The target is the Glycan binding protein Y3-like domain-containing protein from Monilinia vaccinii-corymbosi, and the binder is a nanobody; both are numbered sequentially along the chain shown.

Target sequence: MKLFNLSIFTVLSLTSSTAHADCFTTGYVGVPSLAYNQIEKICGEDLAGNLAINLSKGKCLPLQSFHYDFTIYNLKKGQNSLSVGDCVAYMKKQIACSRGGDTSYSNIGWRFVADPNAGDCLH

Starting nanobody sequence: QVQLQESGGGLVQAGGSLRLSCKASGITSGIRRMTWYRQAPGKERELVALINFFGSTKTVDSVKGRFTISRDNVQNTVYLEMNNLKPEDTAVYYCNAKVHGFEPQYWGQGTQVTVSS

Structures and binding outcomes alike are computed here; none has been measured.

## Round 1

The first mutation, p.Gly101Thr, falls in CDR3 of the starting design, which serves as the first parent (the best design so far). Gly101 makes backbone hydrogen bonds to the target's Thr26 and Asp115 and a mutual backbone pairing with its Gly27.

p.Gly101Thr yields a binder that, compared to the parent, is predicted to grip the target less firmly, and the parent stays. The model settles on no reliable pose, so the new contacts cannot be read. A likely reason is bulk: glycine has no side chain, and threonine adds one where the backbone lies close to the target.

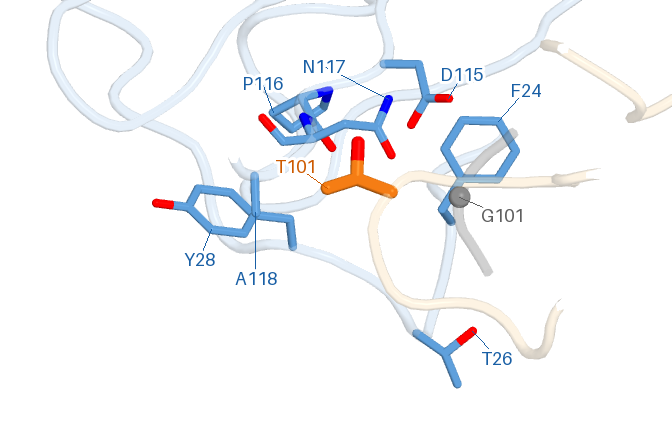
Close-up of p.Gly101Thr laid onto the parent's pose, with the old side chain in gray, the new one in orange and target residues, including Thr26 and Asp115, in blue. Dashes in these pictures mark polar contacts in a single prediction; the text follows the consensus of the predictions, so the two can differ.

## Round 2

Two mutations come together: p.Arg32Tyr in CDR1 and p.Phe54Tyr in CDR2. Arg32 forms salt bridges with the target's Asp69 and Asp115 and both hydrogen-bonds to and packs against its Asn117. Phe54 packs against the target's Gly58, Lys59, Cys60 and Asp69.

Note re p.Arg32Tyr with p.Phe54Tyr: the pair is predicted to leave affinity for the target about as it is. The parent is kept. No trustworthy pose emerges, and the result is unexplained: tyrosine at 54 keeps an aromatic ring, but tyrosine at 32 gives up a positive charge that faces two acids.

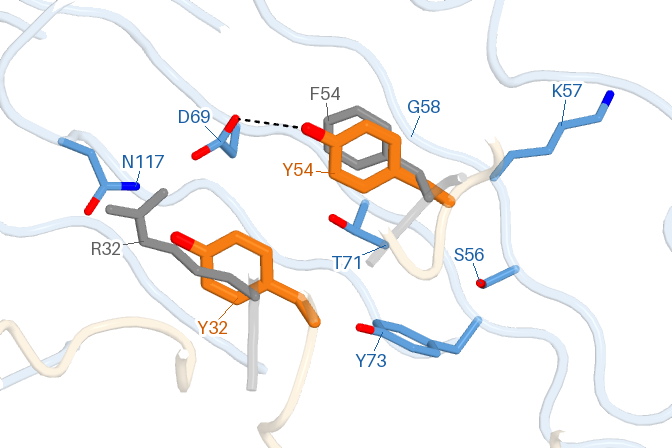
Close-up of p.Arg32Tyr and p.Phe54Tyr, with the target's Asp69, Asn117, Gly58 and Tyr73 among the residues drawn.

## Round 3

This round combines p.Arg33Lys in CDR1, p.Phe54Trp in CDR2 and p.Pro104Glu in CDR3. The side chain of Arg33 hydrogen-bonds to the backbone of the target's Cys121, Leu122 and His123 and packs on His123. Phe54 packs as described in round 2, and Pro104 has no lasting contact with the target.

As a result of the three mutations, predicted affinity toward the target is gained, and all three are carried forward. Lys33 keeps its bonds to the backbone of Cys121 and His123 and its packing on His123. Trp54 packs on the target's Lys57, Gly58, Lys59 and Thr71, and its side chain hydrogen-bonds to the backbone of Gly58. Glu104 still touches nothing. Tryptophan's larger, partly polar ring system may help, but the three effects are not separated.

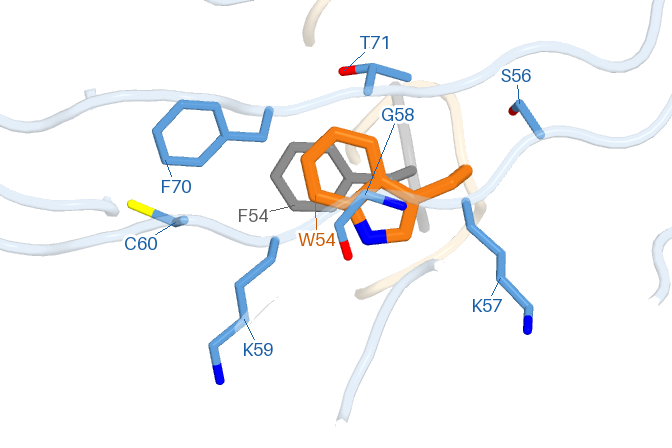
Close-up of p.Phe54Trp beside the target's Lys57, Gly58, Lys59 and Thr71.

## Round 4

The mutations are p.Trp54Phe in CDR2 with p.Phe102Trp and p.Glu103Pro in CDR3. Trp54 holds the contacts just gained. Phe102 lightly brushes the target's Thr26, and Glu103 does the same with Gly27 and Tyr28.

Here p.Trp54Phe, p.Phe102Trp and p.Glu103Pro together are predicted to lower binding, so the parent is unchanged. The pose is too uncertain to read. Phenylalanine has no polar group to replace tryptophan's hydrogen bond, which may contribute, though the two CDR3 mutations could equally be at fault.

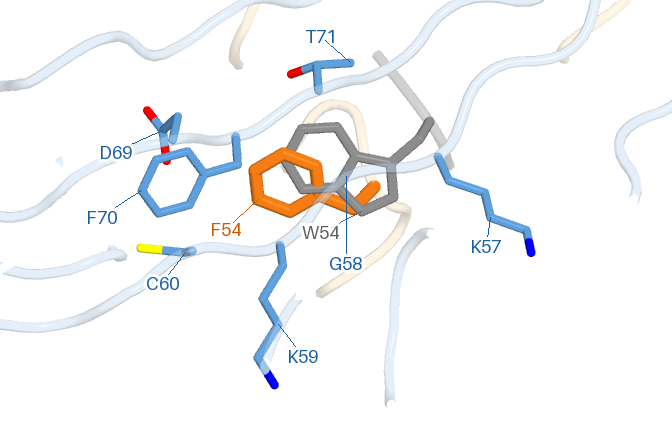
Close-up of p.Trp54Phe, with the target's Lys57, Gly58, Lys59 and Thr71 among the residues drawn.

## Round 5

A single mutation, p.Phe102Asp, replaces the CDR3 phenylalanine whose only contact is a light one with the target's Thr26.

The p.Phe102Asp variant is built from the parent. Toward the target, it is predicted to be neither clearly stronger nor weaker, and the parent is retained. Asp102 lightly touches the target's Gly27 and Asn117 instead. With so little contact before or after, a large change in character probably has little to act on.

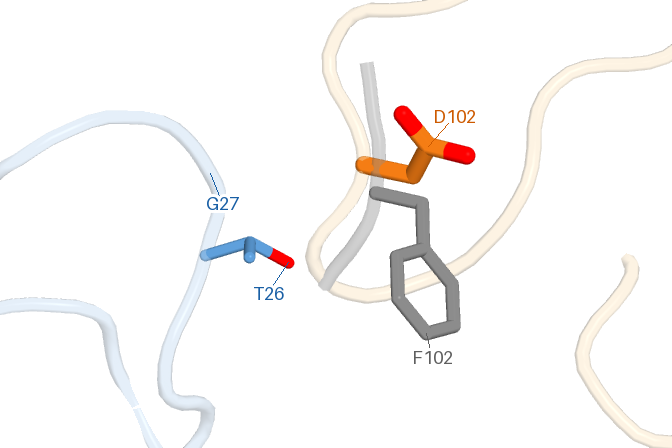
Close-up of p.Phe102Asp near the target's Thr26 and Gly27.

## Round 6

The mutation is p.Arg32Lys in CDR1. In this parent Arg32 bridges the target's Asp69 and Asp115, hydrogen-bonds to and packs on Asn117, and reaches the backbone of His123 with a further side-chain hydrogen bond.

The affinity conferred by p.Arg32Lys is predicted to trail that of the parent by a wide margin, and the parent stands. The model gives no dependable pose. Lysine keeps the positive charge but has fewer polar groups, so it may be unable to serve as many partners at once. That does not explain why tyrosine is tolerated here in round 2, where position 54 also changes.

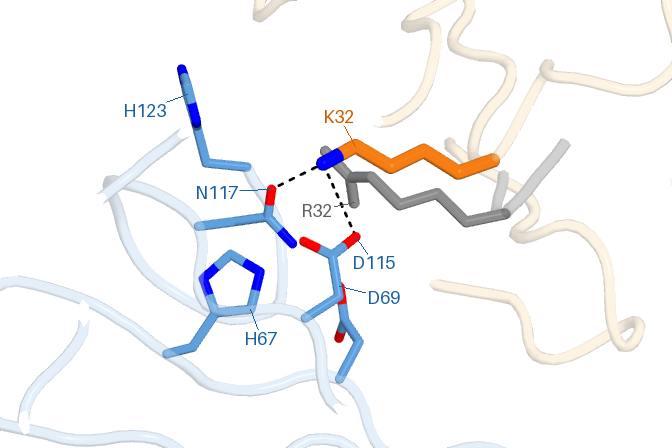
Close-up of p.Arg32Lys, with the target's Asp69, Asp115, Asn117 and His123 among the residues drawn.

## Round 7

In CDR2, p.Phe53Pro replaces a phenylalanine that packs on the target's Ser56 and Tyr73.

p.Phe53Pro yields a binder that, compared to the parent, is predicted to grip the target more firmly, and Pro53 is carried forward. The new residue still packs on Tyr73 and adds a hydrogen bond from its backbone to Ser56. Keeping a nonpolar contact while gaining a polar one is a plausible reason.

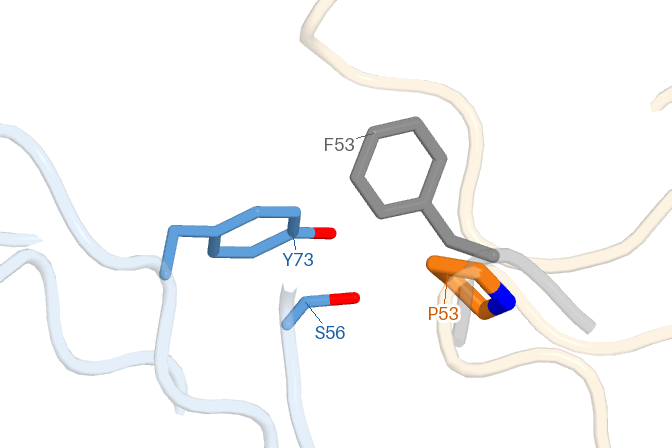
Close-up of p.Phe53Pro beside the target's Ser56 and Tyr73.

## Round 8

Further along CDR2, p.Lys58Phe replaces a lysine that packs on the target's Leu122.

Note re p.Lys58Phe: it is predicted to improve affinity for the target, and Phe58 joins the parent. The contact partner is the same, Leu122. A nonpolar aromatic ring probably suits a leucine better than a chain ending in a charge.

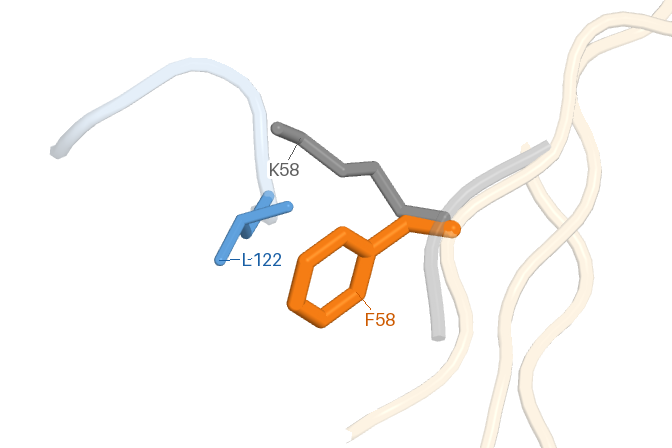
Close-up of p.Lys58Phe against the target's Leu122.

## Round 9

The mutation is p.Lys98Ser, at the start of CDR3, where Lys98 packs on the target's His123.

As a result of p.Lys98Ser, much predicted affinity toward the target is lost, and the parent keeps Lys98. Ser98 has no lasting contact, and the whole pose shifts. Arg32 loses its salt bridge with Asp69 and its contacts with Asn117, while Trp54 newly packs on Cys60 and Asp69, and His100 hydrogen-bonds to the backbone of Thr26. Serine is probably too short to replace lysine's packing on His123.

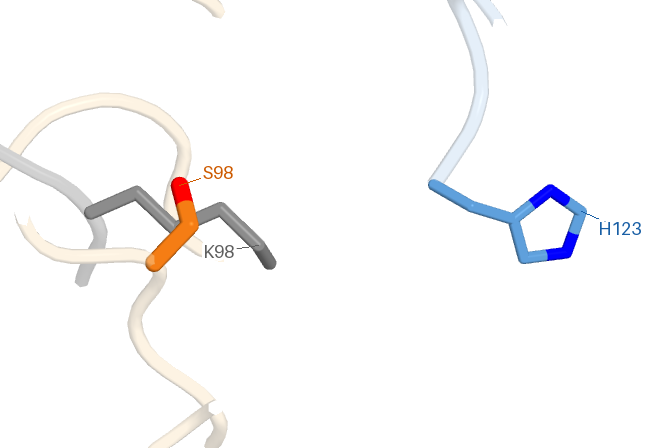
Close-up of p.Lys98Ser near the target's His123.

## Round 10

Three mutations are combined: p.Ser29Gln in CDR1, and p.Lys98Asn and p.Phe102Leu in CDR3. The backbone of Ser29 hydrogen-bonds to the target's Arg111, Lys98 packs on His123, and Phe102 lightly touches Thr26, Gly27 and Asn117.

Here p.Ser29Gln, p.Lys98Asn and p.Phe102Leu together are predicted to lower binding sharply, so none is kept. Gln29 retains the backbone bond and Leu102 the same light contacts, but Asn98 loses its hold on His123, and Lys33 loses its bond to the backbone of Cys121. Asparagine is shorter than lysine and uncharged, which fits the loss seen with serine, although this trio does not isolate position 98.

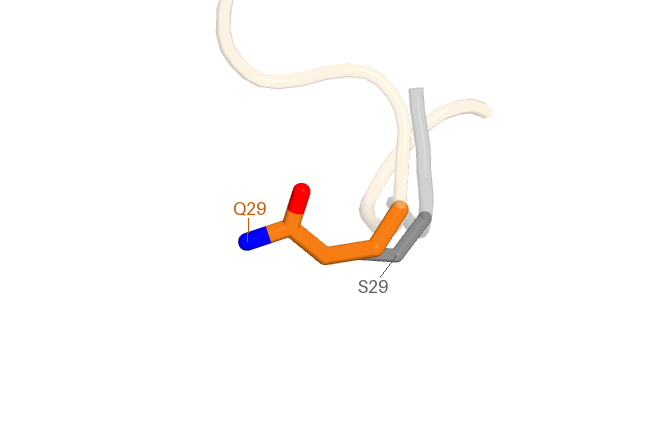
Close-up of p.Ser29Gln, with no target residue close enough to be drawn.

## Round 11

The mutations are p.Arg32Ser in CDR1 with p.Gly101Tyr and p.Phe102Gln in CDR3. Arg32 holds the network described in round 6, Gly101 its backbone bonds to the target's Thr26, Gly27 and Asp115, and Phe102 its light contacts.

The variant carrying p.Arg32Ser, p.Gly101Tyr and p.Phe102Gln is built from the parent. Toward the target, it is predicted to be much the weaker binder, and the parent remains. Ser32 only grazes Asp115. Tyr101 packs on Phe24 but loses the backbone bond to Asp115, and Gln102 still makes only light contact. Lys33 gains a salt bridge with Asp69 and a hydrogen bond to His67, yet gives up its packing on His123. Serine has no charge to pair with the target's acids, a likely part of the loss, though the three mutations are not separated.

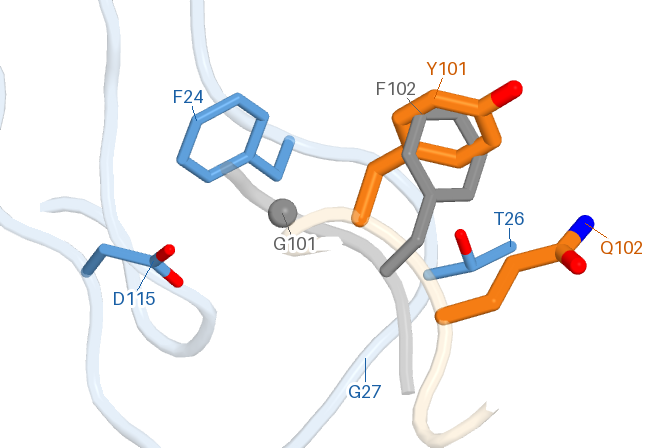
Close-up of p.Gly101Tyr and p.Phe102Gln near the target's Phe24, Thr26, Gly27 and Asp115.

## Round 12

Two neighbors in CDR3 change: p.Phe102Ser and p.Glu103Arg. Phe102 lightly touches the target's Thr26, Gly27 and Asn117, and Glu103 packs on Gly27.

The affinity conferred by p.Phe102Ser with p.Glu103Arg is predicted to exceed that of the parent, and both are carried forward. Ser102 keeps the same light contacts, while Arg103 touches Gly27 only slightly. Elsewhere, Trp54 shows a side-chain hydrogen bond to the backbone of Gly58. The local contacts do not explain the gain.

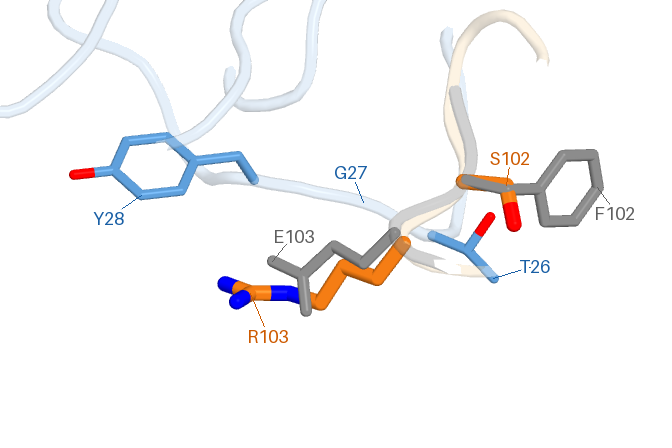
Close-up of p.Phe102Ser and p.Glu103Arg near the target's Thr26, Gly27 and Tyr28.

## Round 13

The mutation is p.Glu104Ala in CDR3, at a residue with no lasting contact with the target.

p.Glu104Ala yields a binder that, compared to the parent, is predicted to grip the target about as firmly, and Glu104 stays. Ala104 makes no lasting contact either, which probably explains the indifference to losing a charge.

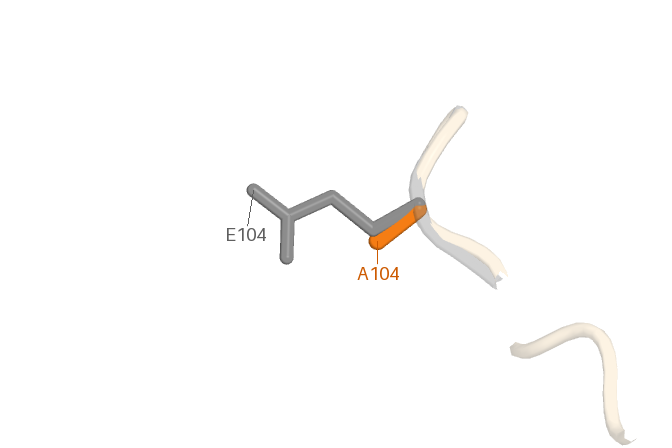
Close-up of p.Glu104Ala, with no target residue close enough to be drawn.

## Round 14

At the neighboring CDR3 position, p.Arg103Glu reverses the charge of a side chain that lightly touches the target's Gly27.

Note re p.Arg103Glu: it is predicted to leave affinity for the target about as it is, and the parent keeps Arg103. Glu103 makes slight contact with Gly27 and Tyr28. Neither partner carries a charge, so the sign at 103 may matter little.

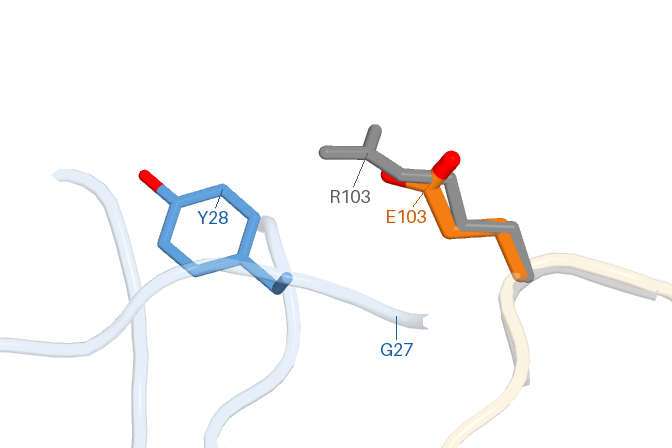
Close-up of p.Arg103Glu near the target's Gly27 and Tyr28.

## Round 15

This round joins p.Ser29Asp in CDR1, p.Asn52Thr in CDR2 and p.His100Tyr in CDR3. The backbone of Ser29 hydrogen-bonds to the target's Arg111, and Asn52 has no lasting contact. His100 packs on Phe24 and Val113 and hydrogen-bonds to Tyr73 and Asp115.

As a result of the three mutations, predicted affinity toward the target is gained, and all three enter the parent. Asp29 keeps the backbone bond, and Thr52 remains out of contact. Tyr100 packs on Phe24, Tyr73, Val113 and Asp115 and hydrogen-bonds to Thr71 and Tyr73. Tyrosine's larger aromatic side chain may account for the broader packing, but the gain belongs to the trio.

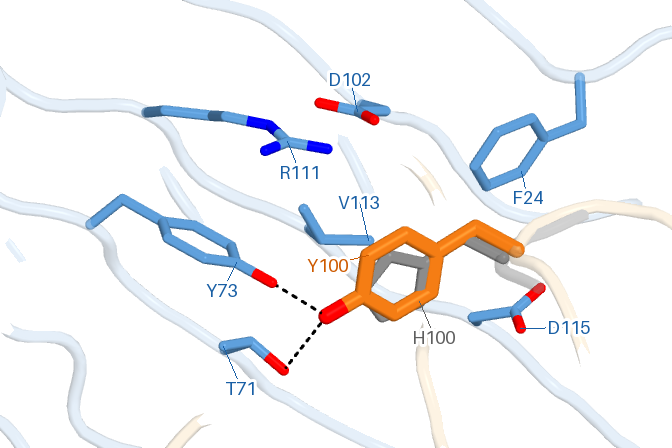
Close-up of p.His100Tyr, with the target's Phe24, Thr71, Tyr73, Val113 and Asp115 among the residues drawn.

## Round 16

Three consecutive CDR3 residues change: p.Tyr100Arg, p.Gly101Ser and p.Ser102Tyr. Tyr100 has the contacts just described, Gly101 its backbone bonds to the target's Thr26, Gly27 and Asp115, and Ser102 only light contacts.

Here p.Tyr100Arg, p.Gly101Ser and p.Ser102Tyr together are predicted to lower binding greatly, and the parent is unchanged. The pose shifts. Arg100 gains a salt bridge with Asp115 and side-chain hydrogen bonds to the backbone of the target's Thr26 and Arg99, but loses Tyr73 and Val113. Ser101 barely meets Gly27, and Tyr102 meets nothing lasting. Asp29 and Pro53 also lose their contacts. Arginine has no aromatic ring to replace tyrosine's packing, one possible cause among the three mutations.

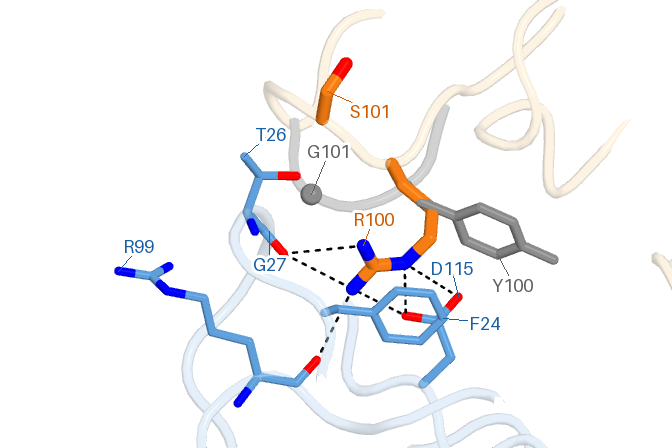
Close-up of p.Tyr100Arg and p.Gly101Ser, the old binder laid onto the new pose, near the target's Phe24, Thr26, Gly27, Arg99 and Asp115.

## Round 17

The mutation is p.Ser102Asp in CDR3, where Ser102 lightly touches the target's Thr26, Gly27 and Asn117.

The p.Ser102Asp variant is built from the parent. Toward the target, it is predicted to be neither clearly stronger nor weaker, and Ser102 is retained. Asp102 still grazes Gly27 and Asn117. As in round 5, the contact is probably too slight for an added charge to matter.

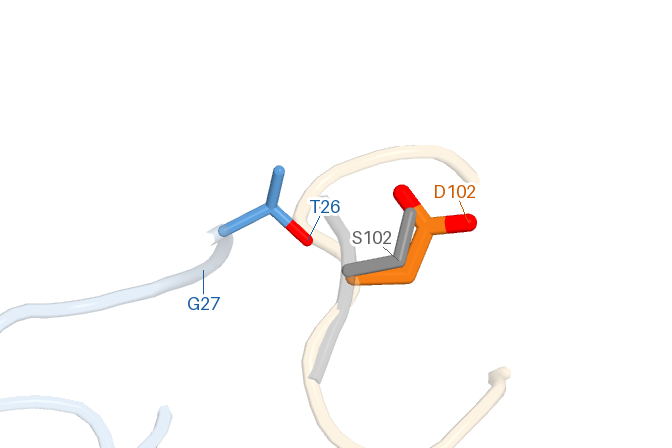
Close-up of p.Ser102Asp near the target's Thr26 and Gly27.

## Round 18

The mutations are p.Arg32His in CDR1, p.Trp54Leu in CDR2 and p.Tyr100Ser in CDR3. Arg32 pairs with the target's Asp69 and Asp115, Trp54 packs around Lys57, Gly58, Lys59 and Thr71, and Tyr100 packs on Phe24, Tyr73, Val113 and Asp115.

The affinity conferred by p.Arg32His, p.Trp54Leu and p.Tyr100Ser is predicted to trail that of the parent by far, and none is kept. No reliable pose is found. All three replacements are smaller, so lost contact is a reasonable inference, but the shares cannot be divided.

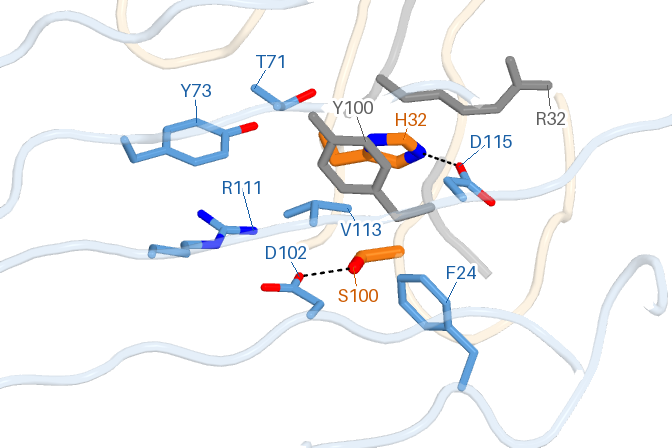
Close-up of p.Arg32His and p.Tyr100Ser, with the target's Phe24, Tyr73, Val113 and Asp115 among the residues drawn.

## The final design

The best design is the parent formed in round 15. It differs from the start by p.Ser29Asp, p.Arg33Lys, p.Asn52Thr, p.Phe53Pro, p.Phe54Trp, p.Lys58Phe, p.His100Tyr, p.Phe102Ser, p.Glu103Arg and p.Pro104Glu, and is predicted to bind far better.

Final nanobody sequence: QVQLQESGGGLVQAGGSLRLSCKASGITDGIRKMTWYRQAPGKERELVALITPWGSTFTVDSVKGRFTISRDNVQNTVYLEMNNLKPEDTAVYYCNAKVYGSREQYWGQGTQVTVSS

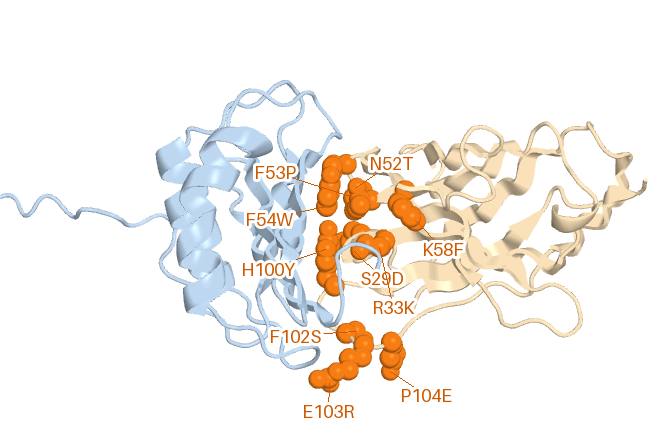
The whole final complex, with the target in pale blue, the binder in pale orange and the side chains that differ from the start as orange spheres.

## What this target wants from a binder

The predictions favor arginine at binder position 32, facing the target's Asp69 and Asp115. Lysine alone costs much, and the mixed rounds with serine or histidine also fare far worse; the neutral result with tyrosine remains an unexplained exception. Lysine at 98, packed on His123, is the other charged side chain to keep, since serine alone is heavily penalized. Lysine at 33 also serves in the final design, but its benefit is never isolated.

Nonpolar and aromatic groups suit the rest of the surface. Proline at 53, against Tyr73, and phenylalanine at 58, against Leu122, are each favored on their own. Tryptophan at 54 and tyrosine at 100 look favorable for their broad packing, though only from combined mutations.

Glycine at 101 is best left alone: threonine alone is predicted to weaken binding, and tyrosine and serine appear only in losing combinations. Positions 102 to 104 are more forgiving, as single changes there, even of charge, make little predicted difference. What to avoid, then, is shortening the lysine at 98, replacing the arginine at 32 with lysine, or adding a side chain at 101.